How does an antibody grip a surface that keeps changing its charge? This site on a head-tail connector protein from Eubacteriales mixes helical aspartates and glutamates with lysines, an arginine and a few oily methionines. Charges that get buried need partners, while nonpolar patches favor a close fit.

The target: MVMQDELEEIKNYLRIDFDDDDILLNTIILAGKEYIKNAIGYIDMGKPSFRVLLYTICADLYERRSYLIDKAIHTNKIIKSLILQLQLAGEEEC

The starting antibody Fv: VH: EVQLVESGGGLVQPGGSLRLSCAASGFNFSYYYIHWVRQAPGKGLEWVAGIYPRSGRAYYADSVKGRFTISADTSKNTAYLQMNSLRAEDTAVYYCARGTTDYYPSFDYWGQGTLVTVSS VL: DIQMTQSPSSLSASVGDRVTITCRASQDISKYLAWYQQKPGKAPKLLISWASSLQSGVPSRFSGSGSGTDFTLTISSLQPEDFATYYCQQSYSDTFTFGQGTKVEIK

Predicted structure:
């Protein structure tokens, strides 16, 4: 709900120009952010790497019509690599 | 370091206008909501308006719709609150605040506020 | 619009006491609730987001709980620096509203 601008940005990333899947997309976005914060310890959508990570997770989950984020991460090398890089960067900021 | 600095407050007569500024630094301004929250003397907090600088989409409390306009200039990392048709009940300290980007927005950084007094 | 009602409006407690402040929403807001602390003459400070997620740098004696319509902020052992007014705020809708505040006074 409070994420309307982010929903529109993700729909643009996925090239979606209809509203039928907005409830699904909202759920996927929230699940992706929750996973990122738990896995990395923080989230900062002002950083391009966090945006790429979230959008990549959302794209994979949306294509699968799925909330299985752990499976997406296991099977997607780009997601795994970004998580590790951001974990290391987060340690420097603490 | 994340920093928000309000300016433009002052004394103004009822019916008058005033423009507040919120200069932001230390973060990627375009990707964070910027909000104005006010507090009348001795009273609680009241959200006034918010904007997403990248889209320019603005949101307003019912109490200020039609009188206040929030805007953002991403080239200057600055948000503005144009206040028109001011009333005595608009007297308050006006805070600029940054919305979080985690999964549930809240206001994680605040300026020190600027006082607006609407009095004849 | 979603109304937020805090209870009590004020309280007095001794150092070391467990203090509980409640916040009630006029409709189900899931866990879209934040808590703020404000000391006299200062801007508010975010303590808790998502009903229970403690912000970095906030002492662990602060905790939040609740979901739906009823939320609680707890200070497990009140300290002299905890004298302040506390506000809840819903972030469920795109028009945010605050509770009216709870003033905590140290005896």
């Amino acid at each position: 709900m409070v994420m309307q601008d982010e929903l529109e940005e993700i729909k643009n990333y996925l090239r979606i120009d209809f509203d039928d899947d907005d409830i699904l997309l909202n759920t996927i976005i929230l699940a992706g952010k929750e996973y990122i914060k738990n896995a990395i310890g923080y989230i900062d959508m002002g950083k391009p790497s966090f945006r790429v990570l979230l959008y990549t997770i959302c794209a994979d989950l949306y294509e699968r019509r799925s909330y299985l984020i752990d499976k997406a991460i296991h099977t997607n090398k780009i997601i795994k690599s970004l998580i590790l890089q951001l974990q290391l960067a987060g340690e420097e900021e603490c | 370091e994340v920093q928000l600095v309000e300016s433009g407050g002052g004394l103004v007569q009822p019916g008058g206008s005033l423009r507040l500024s919120c200069a932001a630094s230390g973060f990627n301004f375009s990707y964070y909501y910027i909000h104005w929250v006010r507090q009348a003397p001795g009273k609680g907090l009241e959200w006034v308006a918010g904007i997403y600088p990248r889209s320019g989409r603005a949101y307003y409390a019912d109490s200020v719709k039609g009188r206040f306009t929030i805007s953002a200039d991403t080239s200057k990392n600055t948000a503005y609150l144009q206040m028109n048709s001011l009333r005595a009940e608009d007297t308050a300290v006006y805070y600029c605040a940054r919305g979080t980007t985690d999964y549930y927005p809240s206001f994680d950084y605040w300026g020190q506020g600027t006082l607006v007094t609407v009095s004849s | 619009d979603i109304q937020m009602t805090q209870s009590p409006s004020s309280l007095s407690a001794s150092v070391g006491d467990r203090v509980t402040i409640t916040c009630r929403a006029s409709q189900d807001i899931s866990k879209y609730l934040a808590w703020y602390q404000q000391k006299p003459g200062k801007a508010p400070k975010l303590l808790i987001s998502w009903a229970s997620s403690l912000q970095s740098g906030v002492p662990s004696r602060f905790s939040g709980s609740g979901s739906g319509t009823d939320f609680t902020l707890t200070i497990s052992s009140l300290q002299p620096e905890d004298f302040a007014t506390y506000y809840c705020q819903q972030s469920y809708s795109d028009t945010f509203t605050f509770g009216q505040g709870t003033k905590v006074e140290i005896k």

Every structure and binding outcome here comes from computation, with nothing measured. H: and L: mark the antibody's heavy and light chains, numbered sequentially along each, and unprefixed residues belong to the target. Each candidate is built on and compared with the reference, the best design so far.

Q: H:Ser55 hydrogen-bonds to Asp5, and L:Ser53 grazes Lys37. Is H:S55N/L:S53A likely to make the binder stickier?

A: No, likely less sticky. The candidate has no reliable modelled pose, so the cause is unclear and neither substitution can be singled out.

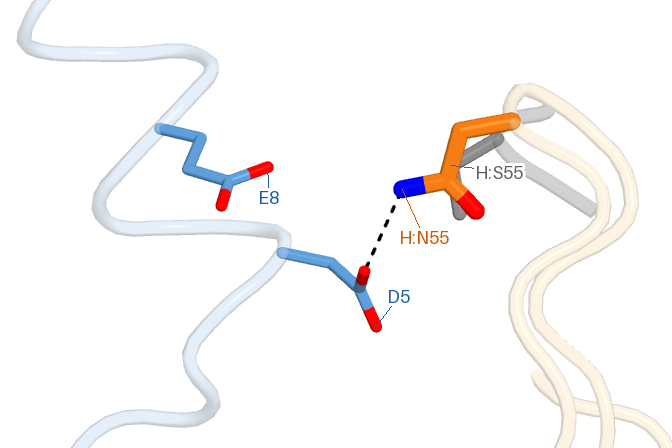
H:S55N near Asp5 and Glu8, with the old side chain gray, the new one orange and target residues blue. Dashes in these pictures mark polar contacts in a single prediction; the description keeps to bonds found in a majority of the models.

Q: H:Asp102 forms a salt bridge with Lys37 and a backbone hydrogen bond to Lys33. Does H:D102Y make the binder stick better?

A: No, predicted binding is worse, and the pose is uncertain. Tyrosine is bulky and neutral, so it plausibly leaves Lys37 without its countercharge.

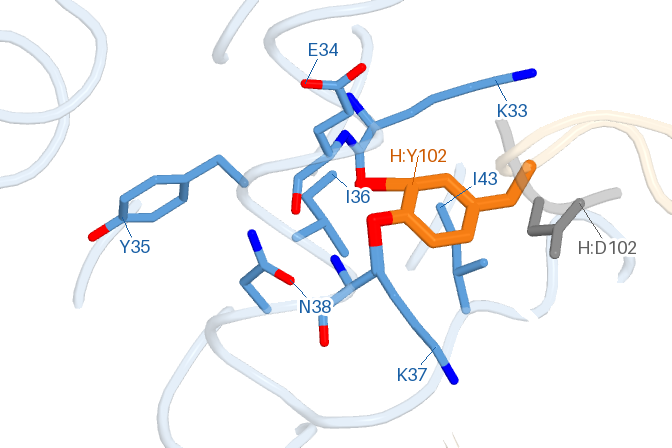
H:D102Y beside Lys33, Lys37 and Ile43.

Q: H:Tyr52 rests against Asp5 and Glu9, hydrogen-bonding to the latter, while L:Tyr32 brushes Leu30. Is H:Y52L/L:Y32F worse at binding than the reference?

A: Yes, it is predicted to be worse, with no dependable pose. Both substitutions remove a hydroxyl, but only the heavy-chain one had a hydrogen bond to the target to lose.

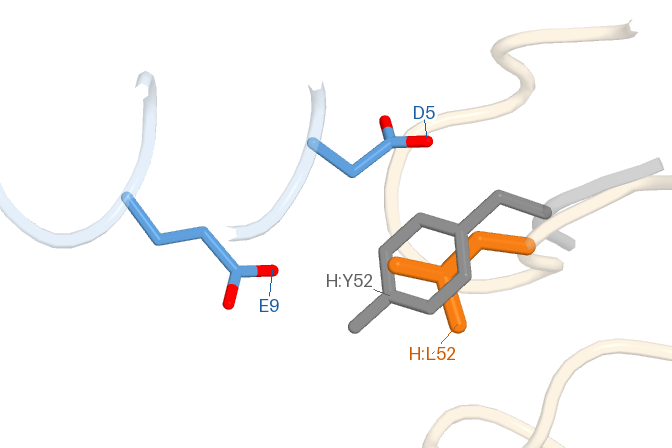
H:Y52L near Asp5 and Glu9.

Q: H:Asp102 pairs with Lys37, which L:Ser53 only skims. Before H:D102L/L:S53R goes on the order sheet, does it hurt binding?

A: Yes, modelled binding suffers, and the placement is unresolved. Removing an acid and adding a base near a lysine could be unfavorable on both counts.

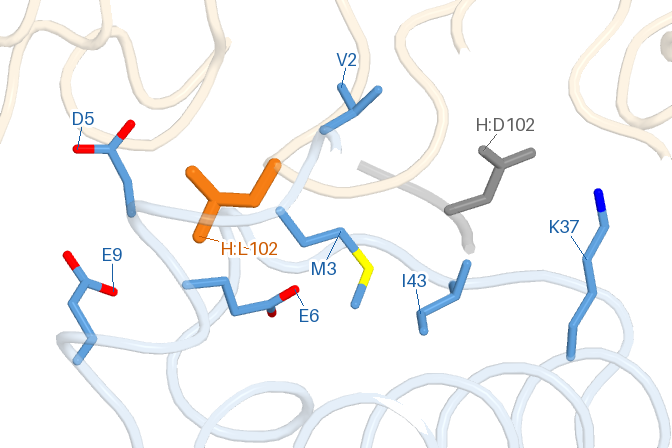
H:D102L laid onto the reference pose, with Lys37 and Ile43 among the target residues shown.

Q: H:Tyr103 lies against Lys33, Glu34 and Lys37, while L:Asp94 has no lasting target contact. True or false: H:Y103I/L:D94E strengthens binding.

A: True, predicted binding improves, and this becomes the reference. H:Ile103 keeps the same neighbors, and L:Glu94 just reaches Gln4. H:Arg54 and H:Asp102 also pack against their salt-bridge partners, Glu9 and Lys37. Isoleucine may suit the hydrocarbon stems of the helix's charged side chains, though either substitution could be responsible.

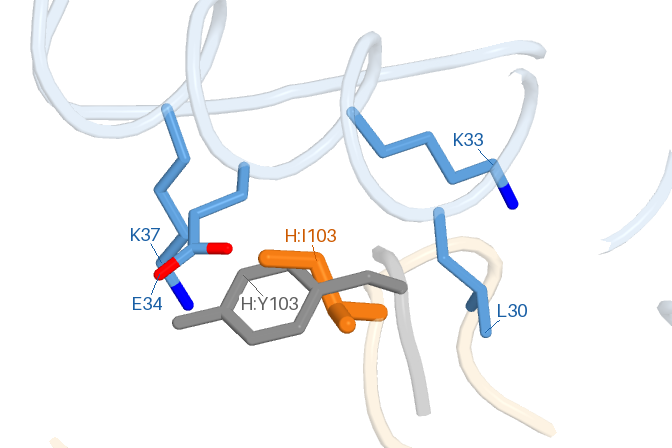
H:Y103I among Leu30, Lys33, Glu34 and Lys37.

Q: H:Tyr31 leans on Arg51, and H:Ile103 on Lys33, Glu34 and Lys37. Does H:Y31D/H:I103T hold onto the target as well as before?

A: No, its predicted hold is far weaker, with no trustworthy pose. Aspartate could in principle pair with arginine, but both substitutions give up packing surface, which may matter more.

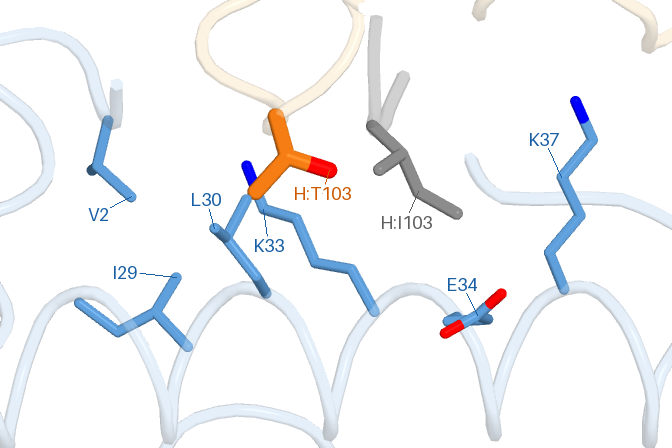
H:I103T near Lys33, Glu34 and Lys37.

Q: H:Asn28 touches Gly46 and hydrogen-bonds to its backbone, while L:Ser93 makes no steady target contact. Is H:N28G/L:S93T likely to be stickier?

A: Yes, likely stickier, and both substitutions carry forward. H:Gly28 only grazes Gly46, and L:Thr93 still has no stable partner, so the contacts do not explain the gain.

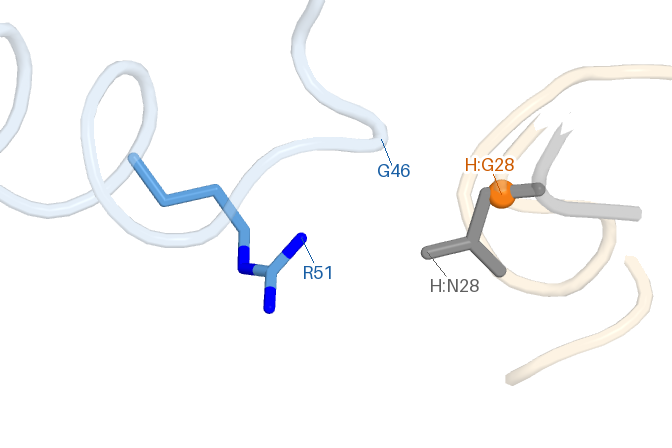
H:N28G near Gly46 and Arg51.

Q: H:Gly99, in the third heavy-chain binding loop, has no consistent contact with the target. Does H:G99L make the binder stick better?

A: Yes, it greatly improves computed binding and joins the reference. H:Leu99 nestles against Met3. The likely reason is that a nonpolar side chain now shelters an oily methionine from water, in a spot where glycine offered nothing.

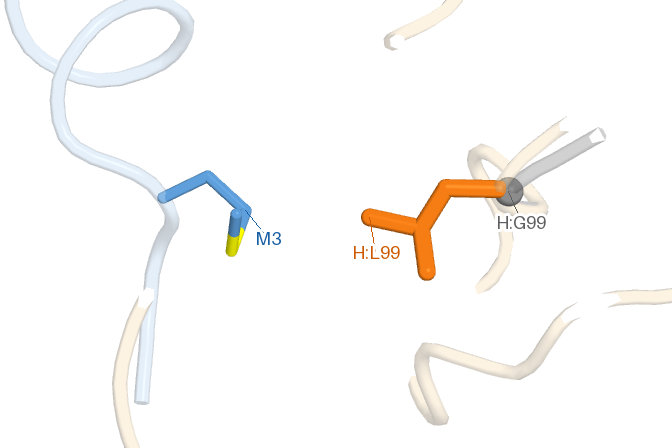
H:G99L beside Met3.

Q: H:Ser55 hydrogen-bonds to Asp5. L:Tyr32 now sits against Met1 and hydrogen-bonds to its backbone. Is H:S55L/L:Y32F worse than the reference?

A: No, they are predicted to be comparable, and the reference stays. H:Leu55 contacts Asp5, Glu8 and Glu9, H:Arg57 gains a salt bridge to Glu8, and L:Phe32 stays on Met1. The new contacts may offset the lost hydrogen bonds.

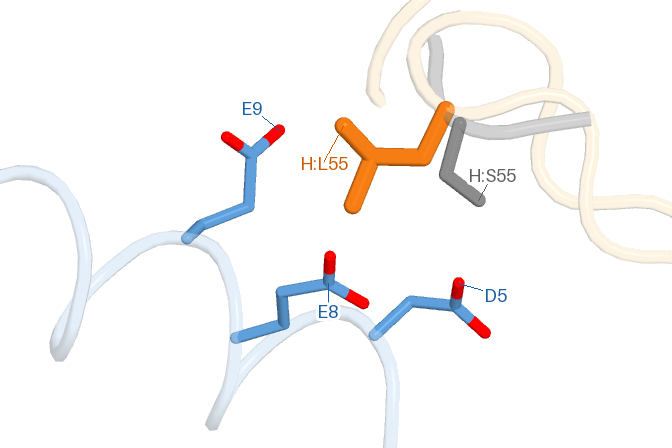
H:S55L with Asp5, Glu8 and Glu9.

Q: H:Tyr52 meets Asp5 and Glu9, and H:Ile103 meets Lys33, Glu34 and Lys37. Before we order H:Y52D/H:I103Y, does it hurt binding?

A: Yes, predicted binding suffers badly, and no convincing pose emerges. Aspartate beside two acids invites repulsion, but restoring H:Tyr103 may contribute too.

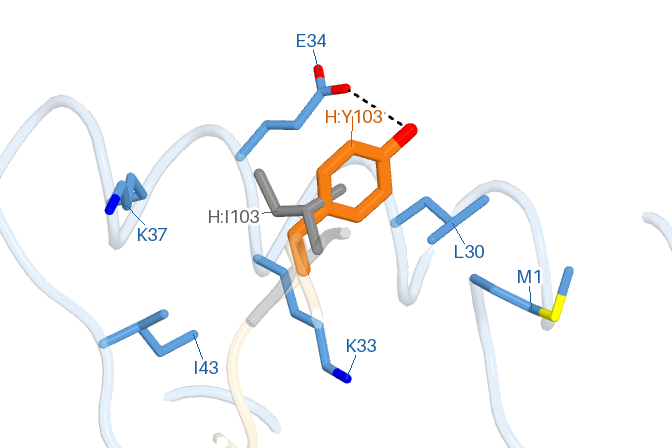
H:I103Y near Lys33, Glu34 and Lys37.

Q: H:Tyr31 rests its side chain on Arg51. True or false: H:Y31M strengthens binding.

A: False; modelled binding gets much weaker. H:Met31 still touches Arg51 and also reaches Gly46, so contact alone is insufficient. An aromatic ring can stack against arginine's flat, charged end, which a flexible methionine probably cannot mimic.

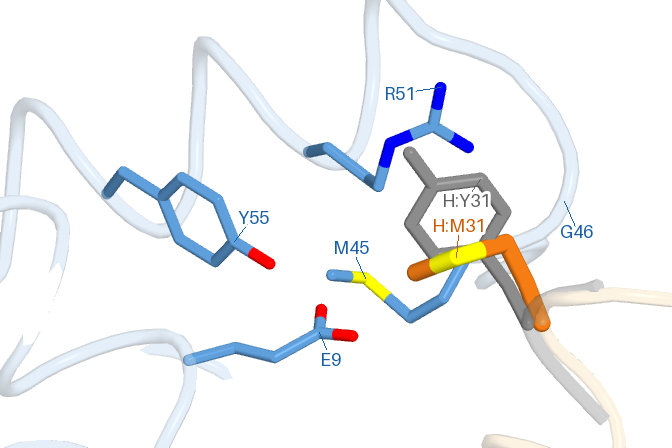
H:Y31M with Gly46 and Arg51.

Q: H:Tyr32 hydrogen-bonds to Asp44, and H:Tyr52 to Glu9. Does H:Y32F/H:Y52L hold on as well as before?

A: No, it is expected to hold far less well. H:Phe32 merely brushes Asp44 and Gly46, and H:Leu52 keeps only Asp5. H:Tyr33 loses its hydrogen bond to the Asp5 backbone, although H:Tyr31 gains one to Arg51. Depriving two acids of hydroxyl partners is a plausible cause.

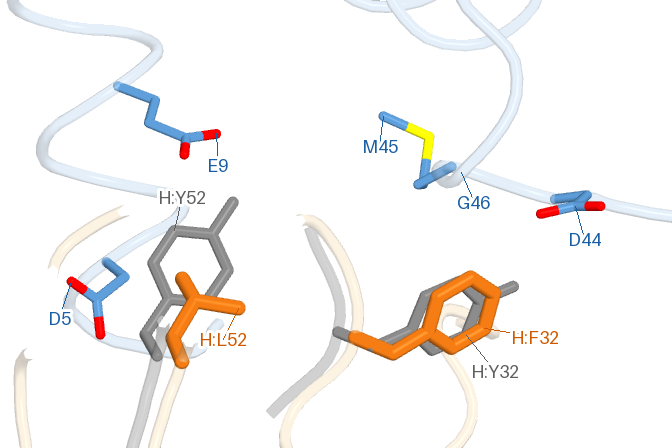
H:Y52L and H:Y32F with Asp5, Glu9, Asp44 and Gly46.

Q: H:Tyr31 lies on Arg51, and L:Tyr32 on Met1. Is H:Y31S/L:Y32F likely to be stickier?

A: No, likely far less sticky. H:Ser31 hydrogen-bonds to Arg51, L:Phe32 scarcely meets Met1, and H:Arg54 comes close to the like-charged Arg51. Since L:Y32F appeared in a neutral candidate, suspicion falls on the missing ring at H:31.

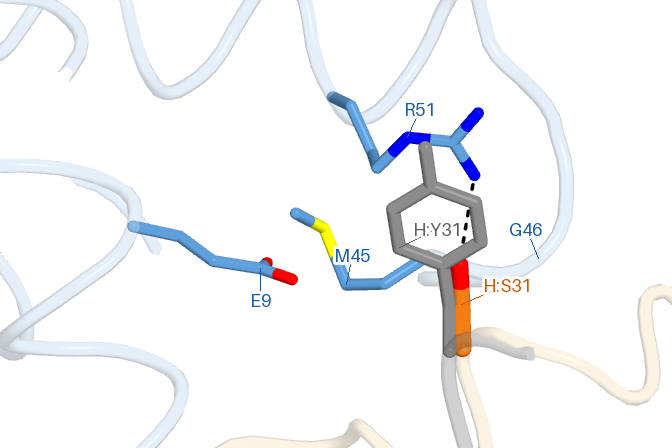
H:Y31S near Glu9, Gly46 and Arg51.

Q: L:Tyr32 offers Met1 both packing and a hydrogen bond to its backbone. Does L:Y32V make the binder stick better?

A: No, predicted binding stays roughly where it was, and the reference is retained. L:Val32 has no steady target contact, suggesting that this grip on the target's tip contributes little.

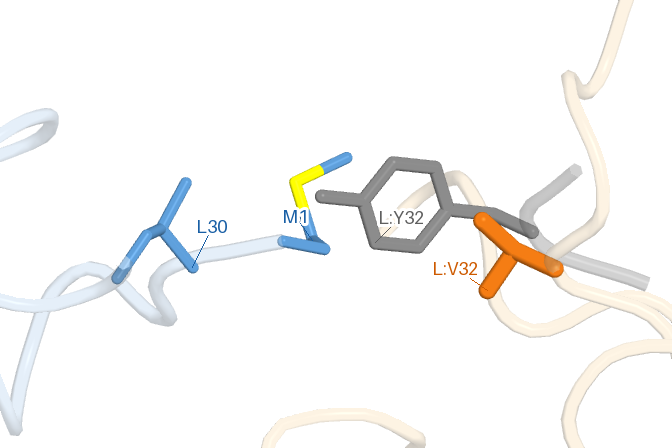
L:Y32V near Met1 and Leu30.

Q: H:Tyr52 covers Asp5 and Glu9 and hydrogen-bonds to Glu9. Is H:Y52L on its own worse than the reference?

A: Yes, it is predicted to be far worse, with no reliable pose. This substitution alone is enough for a large loss, presumably because leucine supplies neither the broad ring nor the hydroxyl.

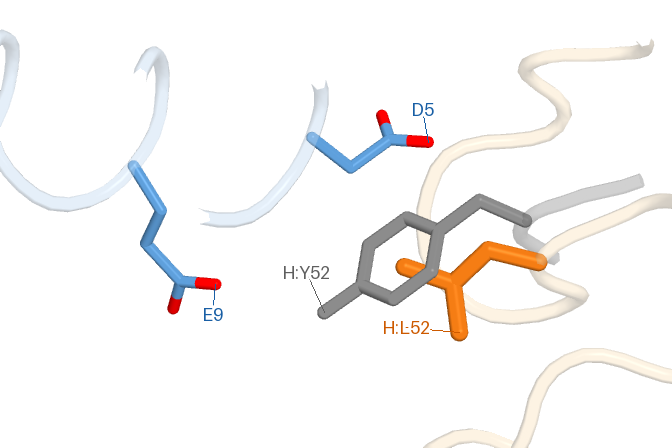
H:Y52L beside Asp5 and Glu9.

The best design overall carries H:N28G/H:G99L/H:Y103I/L:S93T/L:D94E. It has a confidently modelled interface and is predicted to bind far better than the start.

Its sequence: VH: EVQLVESGGGLVQPGGSLRLSCAASGFGFSYYYIHWVRQAPGKGLEWVAGIYPRSGRAYYADSVKGRFTISADTSKNTAYLQMNSLRAEDTAVYYCARLTTDIYPSFDYWGQGTLVTVSS VL: DIQMTQSPSSLSASVGDRVTITCRASQDISKYLAWYQQKPGKAPKLLISWASSLQSGVPSRFSGSGSGTDFTLTISSLQPEDFATYYCQQSYTETFTFGQGTKVEIK

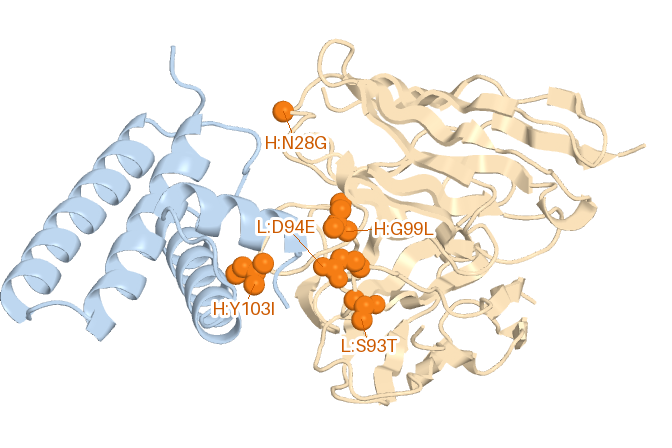
The final complex, with the target pale blue, the binder pale orange and side chains changed from the start as orange spheres.

The predictions favor a binder that covers Met3 with nonpolar bulk, and H:Leu99 is the clearest single gain. They also favor tyrosine at H:31 against Arg51, tyrosine at H:52 against Asp5 and Glu9, and aspartate at H:102 opposite Lys37. Isoleucine at H:103 and glutamate at L:94, which ends up touching Met3 and hydrogen-bonding to the Gln4 backbone, are supported as a pair.

Around these, H:Arg54 and H:Arg57 supply countercharges for Glu9 and Asp5, H:Tyr33 hydrogen-bonds to Asp5, and H:Thr101 holds Lys33 and Met45, though none was varied. H:Tyr32, the partner of Asp44, was changed only alongside H:Tyr52. L:32 looks tolerant, and H:55 may accept leucine.

On this computed evidence, avoid giving up the rings at H:31 and H:52, removing the charge at H:102, or pointing an acid at Asp5 and Glu9.